Q: What chemical problem does a binder face on this anti-sigma factor antagonist from Rhodobacterales?

The target sequence is MNITSETTGDLQILTVHAQRIDAVAAIQFKDTVRELTADQDTAVVLDLSQVDFIDSSGLGAIVASMKQLGKERPLHLAGLTPIVSKVFALTRMERVFKIFKSPHEAVQIDEAKSA

The starting nanobody, a VHH of 126 residues, is QVQLVESGGGLVQPGGSLRLSCAASGFDIGGHMMNWVRQPPGKGLEWVSGIFGDDAFETYADSVEGRFTIIRDNDKKMVYLQMTSLKTEDTAVYYCAKDIMFSLSPDGLTVIPTSEGQGTQVTVSS

Structure prediction before any mutation:
Amino acid sequence: MNITSETTGDLQILTVHAQRIDAVAAIQFKDTVRELTADQDTAVVLDLSQVDFIDSSGLGAIVASMKQLGKERPLHLAGLTPIVSKVFALTRMERVFKIFKSPHEAVQIDEAKSA
Amino acid sequence: QVQLVESGGGLVQPGGSLRLSCAASGFDIGGHMMNWVRQPPGKGLEWVSGIFGDDAFETYADSVEGRFTIIRDNDKKMVYLQMTSLKTEDTAVYYCAKDIMFSLSPDGLTVIPTSEGQGTQVTVSS
Repeated sequence: MNITSETTGDLQILTVHAQRIDAVAAIQFKDTVRELTADQDTAVVLDLSQVDFIDSSGLGAIVASMKQLGKERPLHLAGLTPIVSKVFALTRMERVFKIFKSPHEAVQIDEAKSA
Repeated sequence: QVQLVESGGGLVQPGGSLRLSCAASGFDIGGHMMNWVRQPPGKGLEWVSGIFGDDAFETYADSVEGRFTIIRDNDKKMVYLQMTSLKTEDTAVYYCAKDIMFSLSPDGLTVIPTSEGQGTQVTVSS
């Protein structure tokens, strides 16, 4: 799965360059996130702005990535598309994650706290 | 071979309780999000509840939150749905599902299970 990493301030931004996180992609999604986050200990923001399909395997992969990072390393989400946002609302997964409108919003709030 | 067998349905009065059971075989339930979906008479499937991983990390549809509890026992390979304060609108065939997809329709999101059992009937009627 094509995921790129950029570190800005105290946040690691992972951008998912895929339209689907589903049963076919779930294992590779988890493995790629693990590889990209292995050398840092900062909070992670997952940019899902290009993702417009997710199933229960995709939801599970995101939760598994959160657990893999651990309690001291939060996983936040950003840029949910309309259908993915509805899936999160239906399954109440929006209660599990802090969700930003965009990675820019997450960075702005983080920089304000550090000032 | 993946198999899911639902049981525990029946006829209850409004305000009553039931516990549904799902016996799973052919896979490790601890590594999957396990789900309950239901089909009311003459309607499409709707998602009810899900439980993920080794932790008791559960989510519920708004319509059942506070009344239903999803429970997983990895050692016995069982998933349960404890239902309380049942309403007539809870009448449905209930399915235990390992894999579900979501589809947007004019009426909202619908669910498409791709790995589920035969279902168990719950009827809430006076």

A: The site is mostly helical and mixes greasy side chains with serines and charged groups, so a binder has to cover nonpolar surface while leaving polar atoms with partners or water. All structures and outcomes here are computed, not measured in a laboratory. Numbering runs sequentially along each chain and follows no antibody scheme.

Q: The first step gives the binder glutamine in place of Met33 and isoleucine in place of Phe52. What happens?

A: Met33 rests against target Ser56, and Phe52 against target Gly60 and Val63. The variant ranks far worse than the start and has no reliably predicted pose. Losing the flat ring or adding a polar amide may spoil the fit, but the two effects cannot be separated.

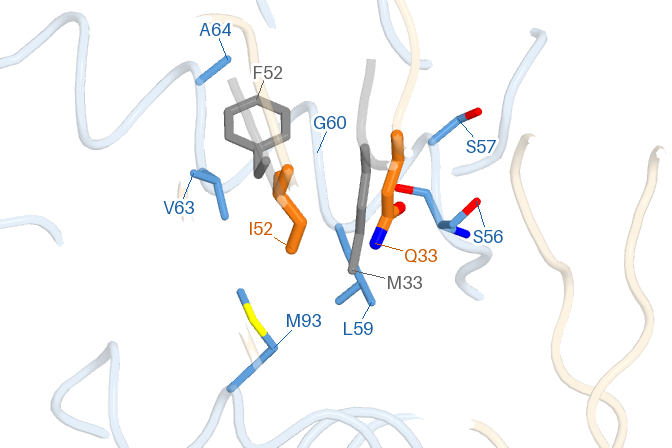
Glutamine in place of binder Met33 and isoleucine in place of Phe52, with old side chains gray, new ones orange, and target residues including Ser56, Gly60 and Val63 blue. Dashes in these pictures mark polar contacts in a single prediction; the description keeps to bonds found in a majority of the models.

Q: Back on the starting design, what about tyrosine in place of Phe52 and valine in place of Ile100?

A: Phe52 covers target Gly60 and Val63, while Ile100 hydrogen-bonds through its backbone to target Ser56. This pair ranks better and becomes the best design so far. Tyr52 also reaches target Ala64, and Val100 keeps the backbone bonds. Elsewhere, binder Asn35 and Asp99 gain hydrogen bonds to target Ser56 and Ser57 respectively, and binder Phe57 meets target Met66. The interface may settle more snugly, through either mutation or both.

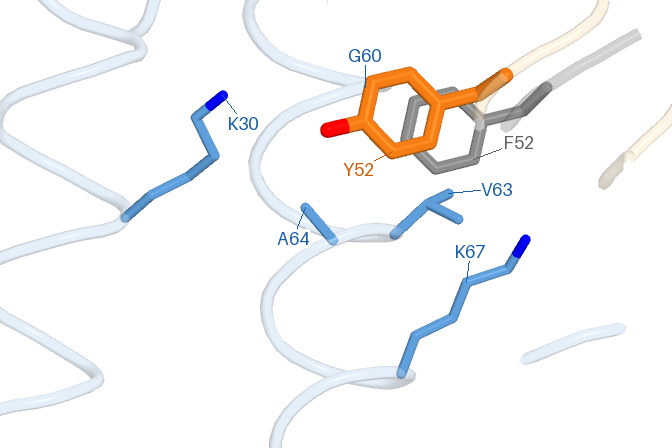
Tyrosine in place of binder Phe52, near target Gly60, Val63 and Ala64.

Q: How does that design take tryptophan in place of Asp55 and glutamine in place of Met101?

A: Binder Asp55 only grazes target Lys67, and Met101 lies on target Phe53. The result is inferior by the score. Trp55 spreads over target Val63, Met66 and Lys67, Gln101 shifts to the target's own Asp55, and binder Asn35 loses its hydrogen bond. Giving up the nonpolar contact with Phe53 may cost more than the tryptophan supplies.

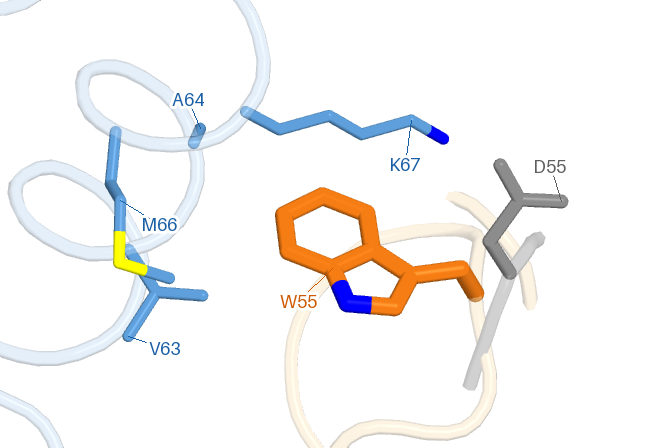
Tryptophan in place of binder Asp55, near target Val63, Met66 and Lys67.

Q: And arginine in place of binder Asp55, with valine in place of Thr59?

A: Asp55 is marginal at target Lys67, while Thr59 hydrogen-bonds to the backbone of target Thr91. This step ranks worse. Arg55 makes a backbone hydrogen bond to Lys67, but Val59 merely brushes target Thr91 and Met93. Binder Phe57 also lets go of target Met66, and binder Phe102 of Thr91. Valine has threonine's shape without its hydroxyl, so the missing bond is a plausible cause, though arginine may contribute.

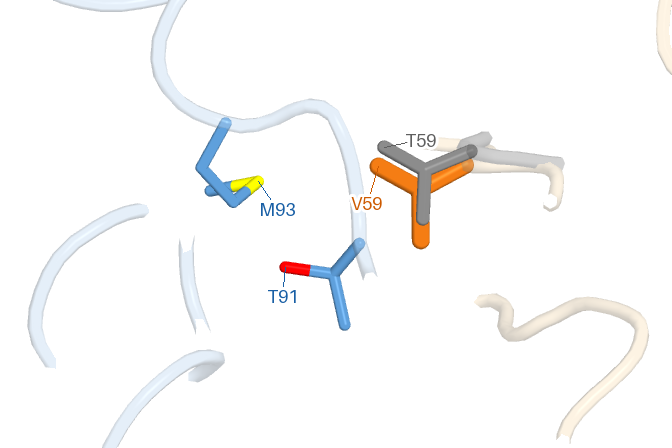
Valine in place of binder Thr59, near target Thr91 and Met93.

Q: What follows from phenylalanine in place of Tyr52 and glycine in place of Phe102?

A: Tyr52 touches target Gly60, Val63 and Ala64, and Phe102 sits among target Asp55, Leu59, Val87, Leu90 and Thr91. The design ranks far worse, and its placement is uncertain. Since the start holds a pose with Phe52, suspicion falls on glycine, which would empty a largely hydrophobic pocket and loosen the loop.

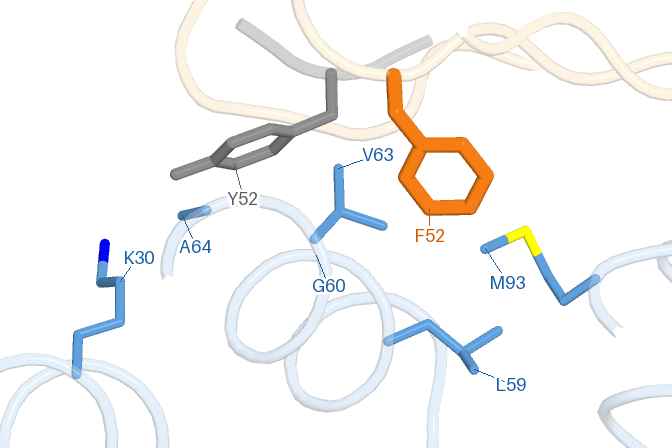
Phenylalanine in place of binder Tyr52, near target Gly60, Val63 and Ala64.

Q: What does tyrosine in place of Leu104 do alone?

A: Leu104 leans on target Lys86. The mutation is inferior by the score. Tyr104 contacts target Ile83 instead, and binder Phe57 loses target Met66. Perhaps the bulky, rigid ring nudges the binder out of position.

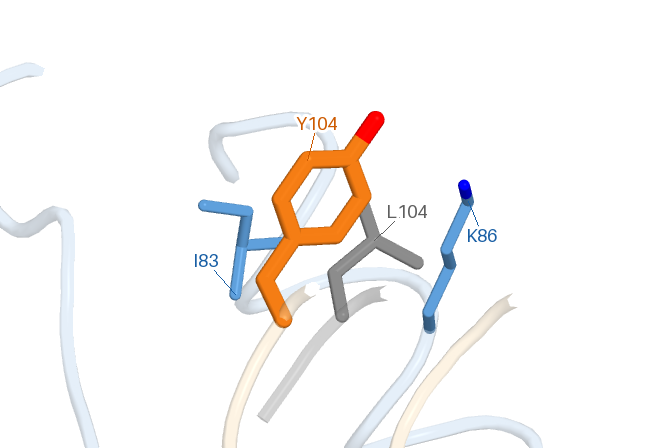
Tyrosine in place of binder Leu104, near target Ile83 and Lys86.

Q: Suppose the binder has methionine in place of Phe57 and phenylalanine in place of Asp99?

A: Phe57 spans target Val63, Met66, Lys67, Met93 and Val96, and Asp99 hydrogen-bonds to target Ser57. The combination ranks worse. Met57 holds that patch except for Met66, and Phe99 lies against target Ala23 and Asp55. Binder Thr59 gains contact with target Arg92, while binder Asn35 loses its bond. A flexible methionine may cover the patch less well, or a ring may be too large at 99.

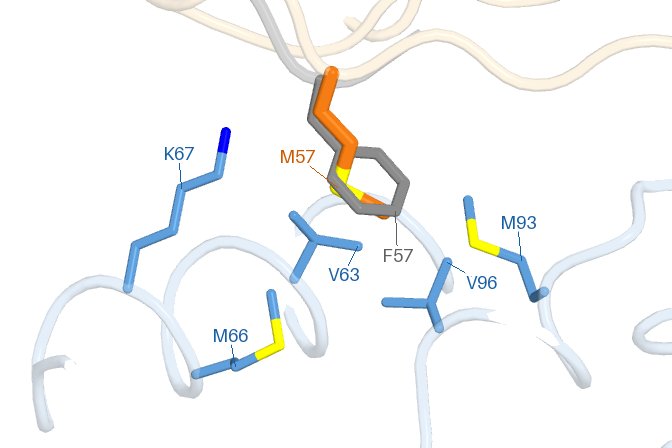
Methionine in place of binder Phe57, near target Val63, Met66, Met93 and Val96.

Q: How about lysine in place of Val100 and tyrosine in place of Met101?

A: Val100 makes the backbone bonds to target Ser56, and Met101 touches target Phe53. By the score this is far inferior, and no dependable pose emerges. A buried charge or a crowding ring could disrupt this loop, but there are no contacts to tell which.

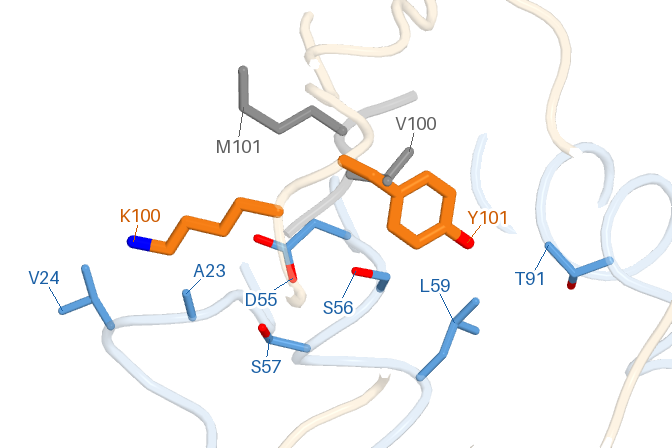
Lysine in place of binder Val100 and tyrosine in place of Met101, laid onto the earlier design's pose near target Ala23, Asp55 and Ser56.

Q: What comes of isoleucine in place of Gly31 and lysine in place of Leu104?

A: Gly31 has no consistent partner, and Leu104 contacts target Lys86. The variant ranks about the same, so neither mutation is kept. Ile31 finds no steady contact, Lys104 moves to target Ile83, and binder Tyr52 trades target Ala64 for Met93. Lysine leaves Lys86 just as tyrosine does, which suggests that the tyrosine's trouble lies in its shape.

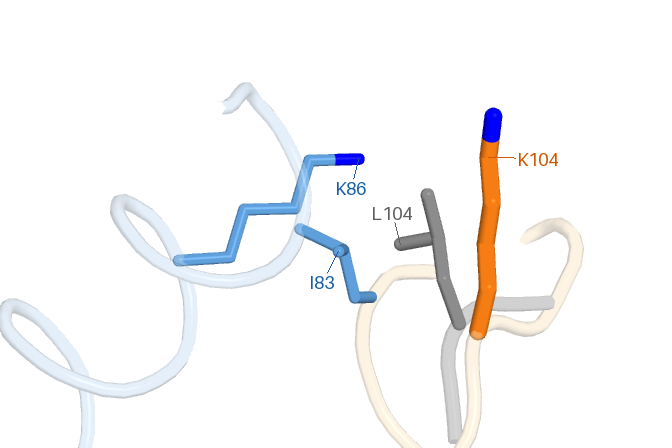
Lysine in place of binder Leu104, near target Ile83 and Lys86.

Q: And leucine in place of Asp99?

A: Asp99 supplies the hydrogen bond to target Ser57. Leucine is superior by the score and joins Tyr52 and Val100 in the best design so far. It nestles against target Ala23 and Asp55, although binder Asn35 loses its bond, Tyr52 loses target Ala64, and Phe57 loses target Met93. Removing a negative charge near the target's Asp55 while adding nonpolar contact probably outweighs those losses. Phe99 reaches the same partners, so that earlier setback may reflect its size or the accompanying Met57.

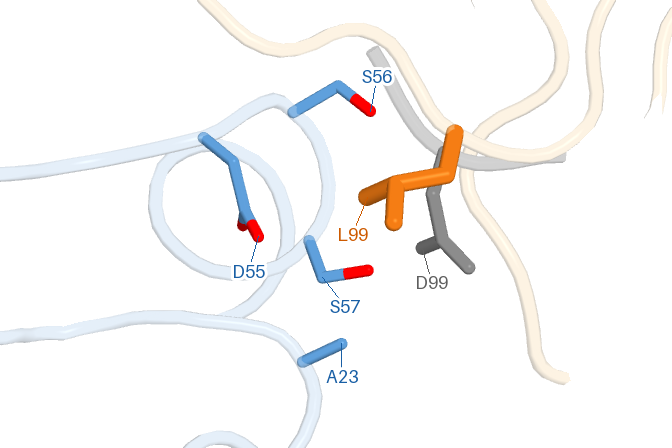
Leucine in place of binder Asp99, near target Ala23, Asp55 and Ser57.

Q: From there, what does threonine in place of Val100 do?

A: Val100 engages target Ser56 through its backbone. The design ranks far worse. Thr100 makes the same hydrogen bonds, so the contacts do not explain the drop. One possibility is that the loop needs a nonpolar side chain here, as both isoleucine and valine provide.

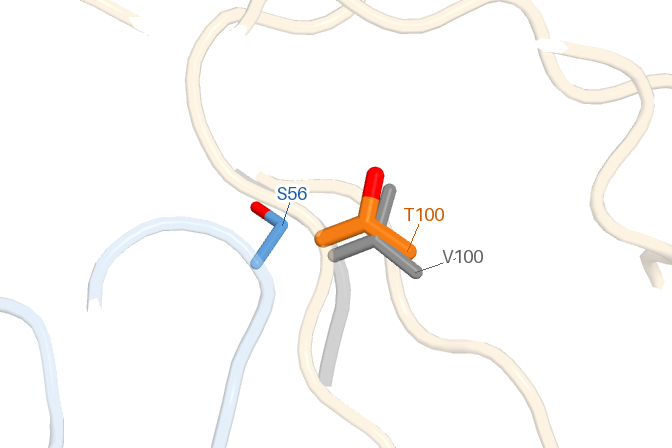
Threonine in place of binder Val100, near target Ser56.

Q: What about leucine in place of Phe102?

A: The ring now contacts target Asp55, Val87, Leu90 and Thr91. Leucine is far inferior by the score and yields no trustworthy pose. With only one mutation involved, hydrophobic character alone appears insufficient, and the pocket probably needs the ring's size and flatness.

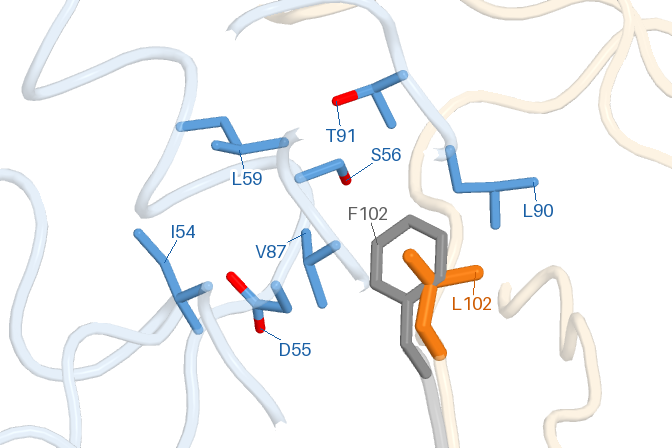
Leucine in place of binder Phe102, near target Asp55, Val87, Leu90 and Thr91.

Q: How do valine in place of Met33 and arginine in place of Lys98 fare?

A: Met33 rests on target Ser56, which Lys98 scarcely reaches. Together they rank better, and both are carried forward. Val33 still touches Ser56 and Arg98 still only skims it, but binder Phe57 and Thr59 gain contact with target Met93. The benefit may be indirect, through how the loops sit, and cannot be assigned to either mutation.

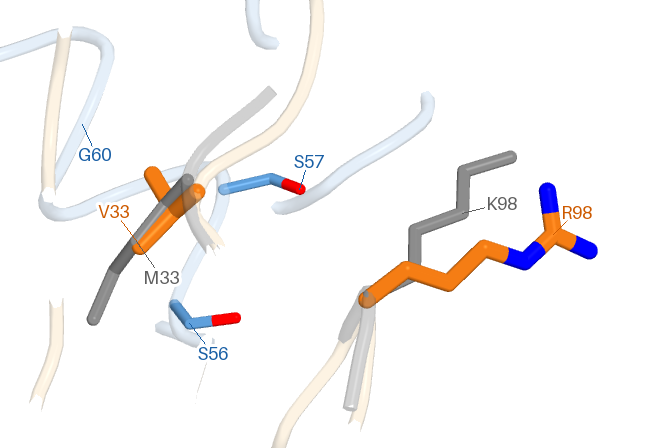
Valine in place of binder Met33 and arginine in place of Lys98, near target Ser56, Ser57 and Gly60.

Q: What happens with arginine in place of Tyr52?

A: In the best design so far, Tyr52 lies on target Val63 and Met93. Arginine ranks far worse. It hydrogen-bonds to the backbone of target Gly60 and touches Gly60, Val63 and Ala64. However, binder Phe57 loses target Met66 and Met93, and Thr59 loses its bond to target Thr91. A charge on this nonpolar surface seems to unsettle its neighbours.

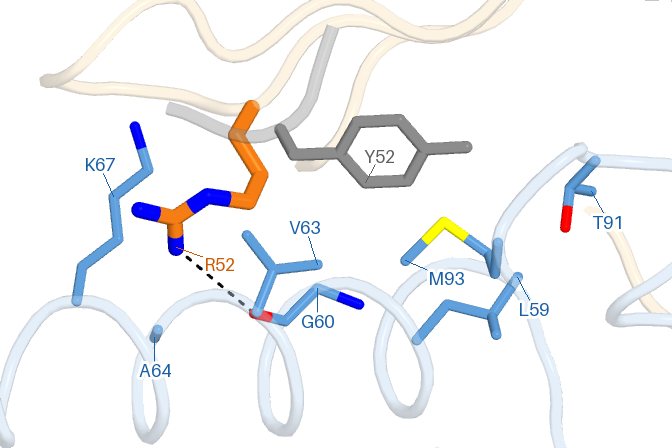
Arginine in place of binder Tyr52, near target Gly60, Val63, Ala64 and Met93.

Q: And glutamine in place of both Val33 and Val100?

A: Both meet target Ser56, Val33 by packing and Val100 by backbone bonds. The variant is far inferior by the score, with no credible pose. This fits the other poor results involving polar residues at these positions, although neither glutamine is tested alone.

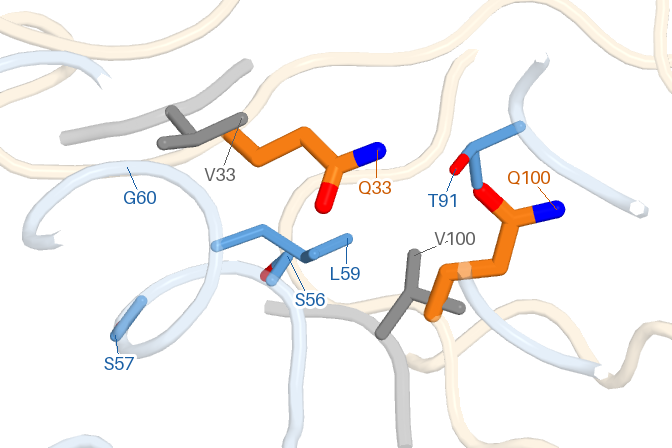
Glutamine in place of binder Val33 and Val100, near target Ser56, Leu59 and Gly60.

Q: Which design is best overall?

A: The one carrying Val33, Tyr52, Arg98, Leu99 and Val100. It ranks far better than the start, and its interface is predicted with confidence.

Its sequence is QVQLVESGGGLVQPGGSLRLSCAASGFDIGGHVMNWVRQPPGKGLEWVSGIYGDDAFETYADSVEGRFTIIRDNDKKMVYLQMTSLKTEDTAVYYCARLVMFSLSPDGLTVIPTSEGQGTQVTVSS

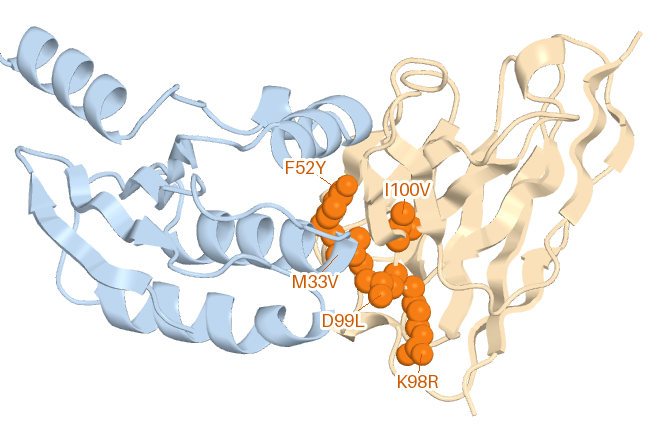
The final complex, with the target pale blue, the binder pale orange, and side chains that differ from the start as orange spheres.

Q: What does this target want from a binder?

A: The predictions favor aromatic rings on its hydrophobic surface: binder Phe102 against target Val87 and Leu90, with Tyr52 and probably Phe57 over target Val63 and Met93. Around target Asp55 and Ser56 they favor nonpolar binder residues, namely Val33, Leu99 and Val100, with Met101 on nearby target Phe53.

The favored design also keeps hydrogen bonds from the Val100 backbone to target Ser56 and from Thr59 to target Thr91. Binder Asp55 forms a salt bridge with target Lys67, as do binder Asp62 and Glu65 with target Arg92, though no step isolates their worth.

The predictions argue against shrinking binder residue 102, putting arginine at 52, a polar side chain at 100 or tyrosine at 104, and keeping the acid at 99.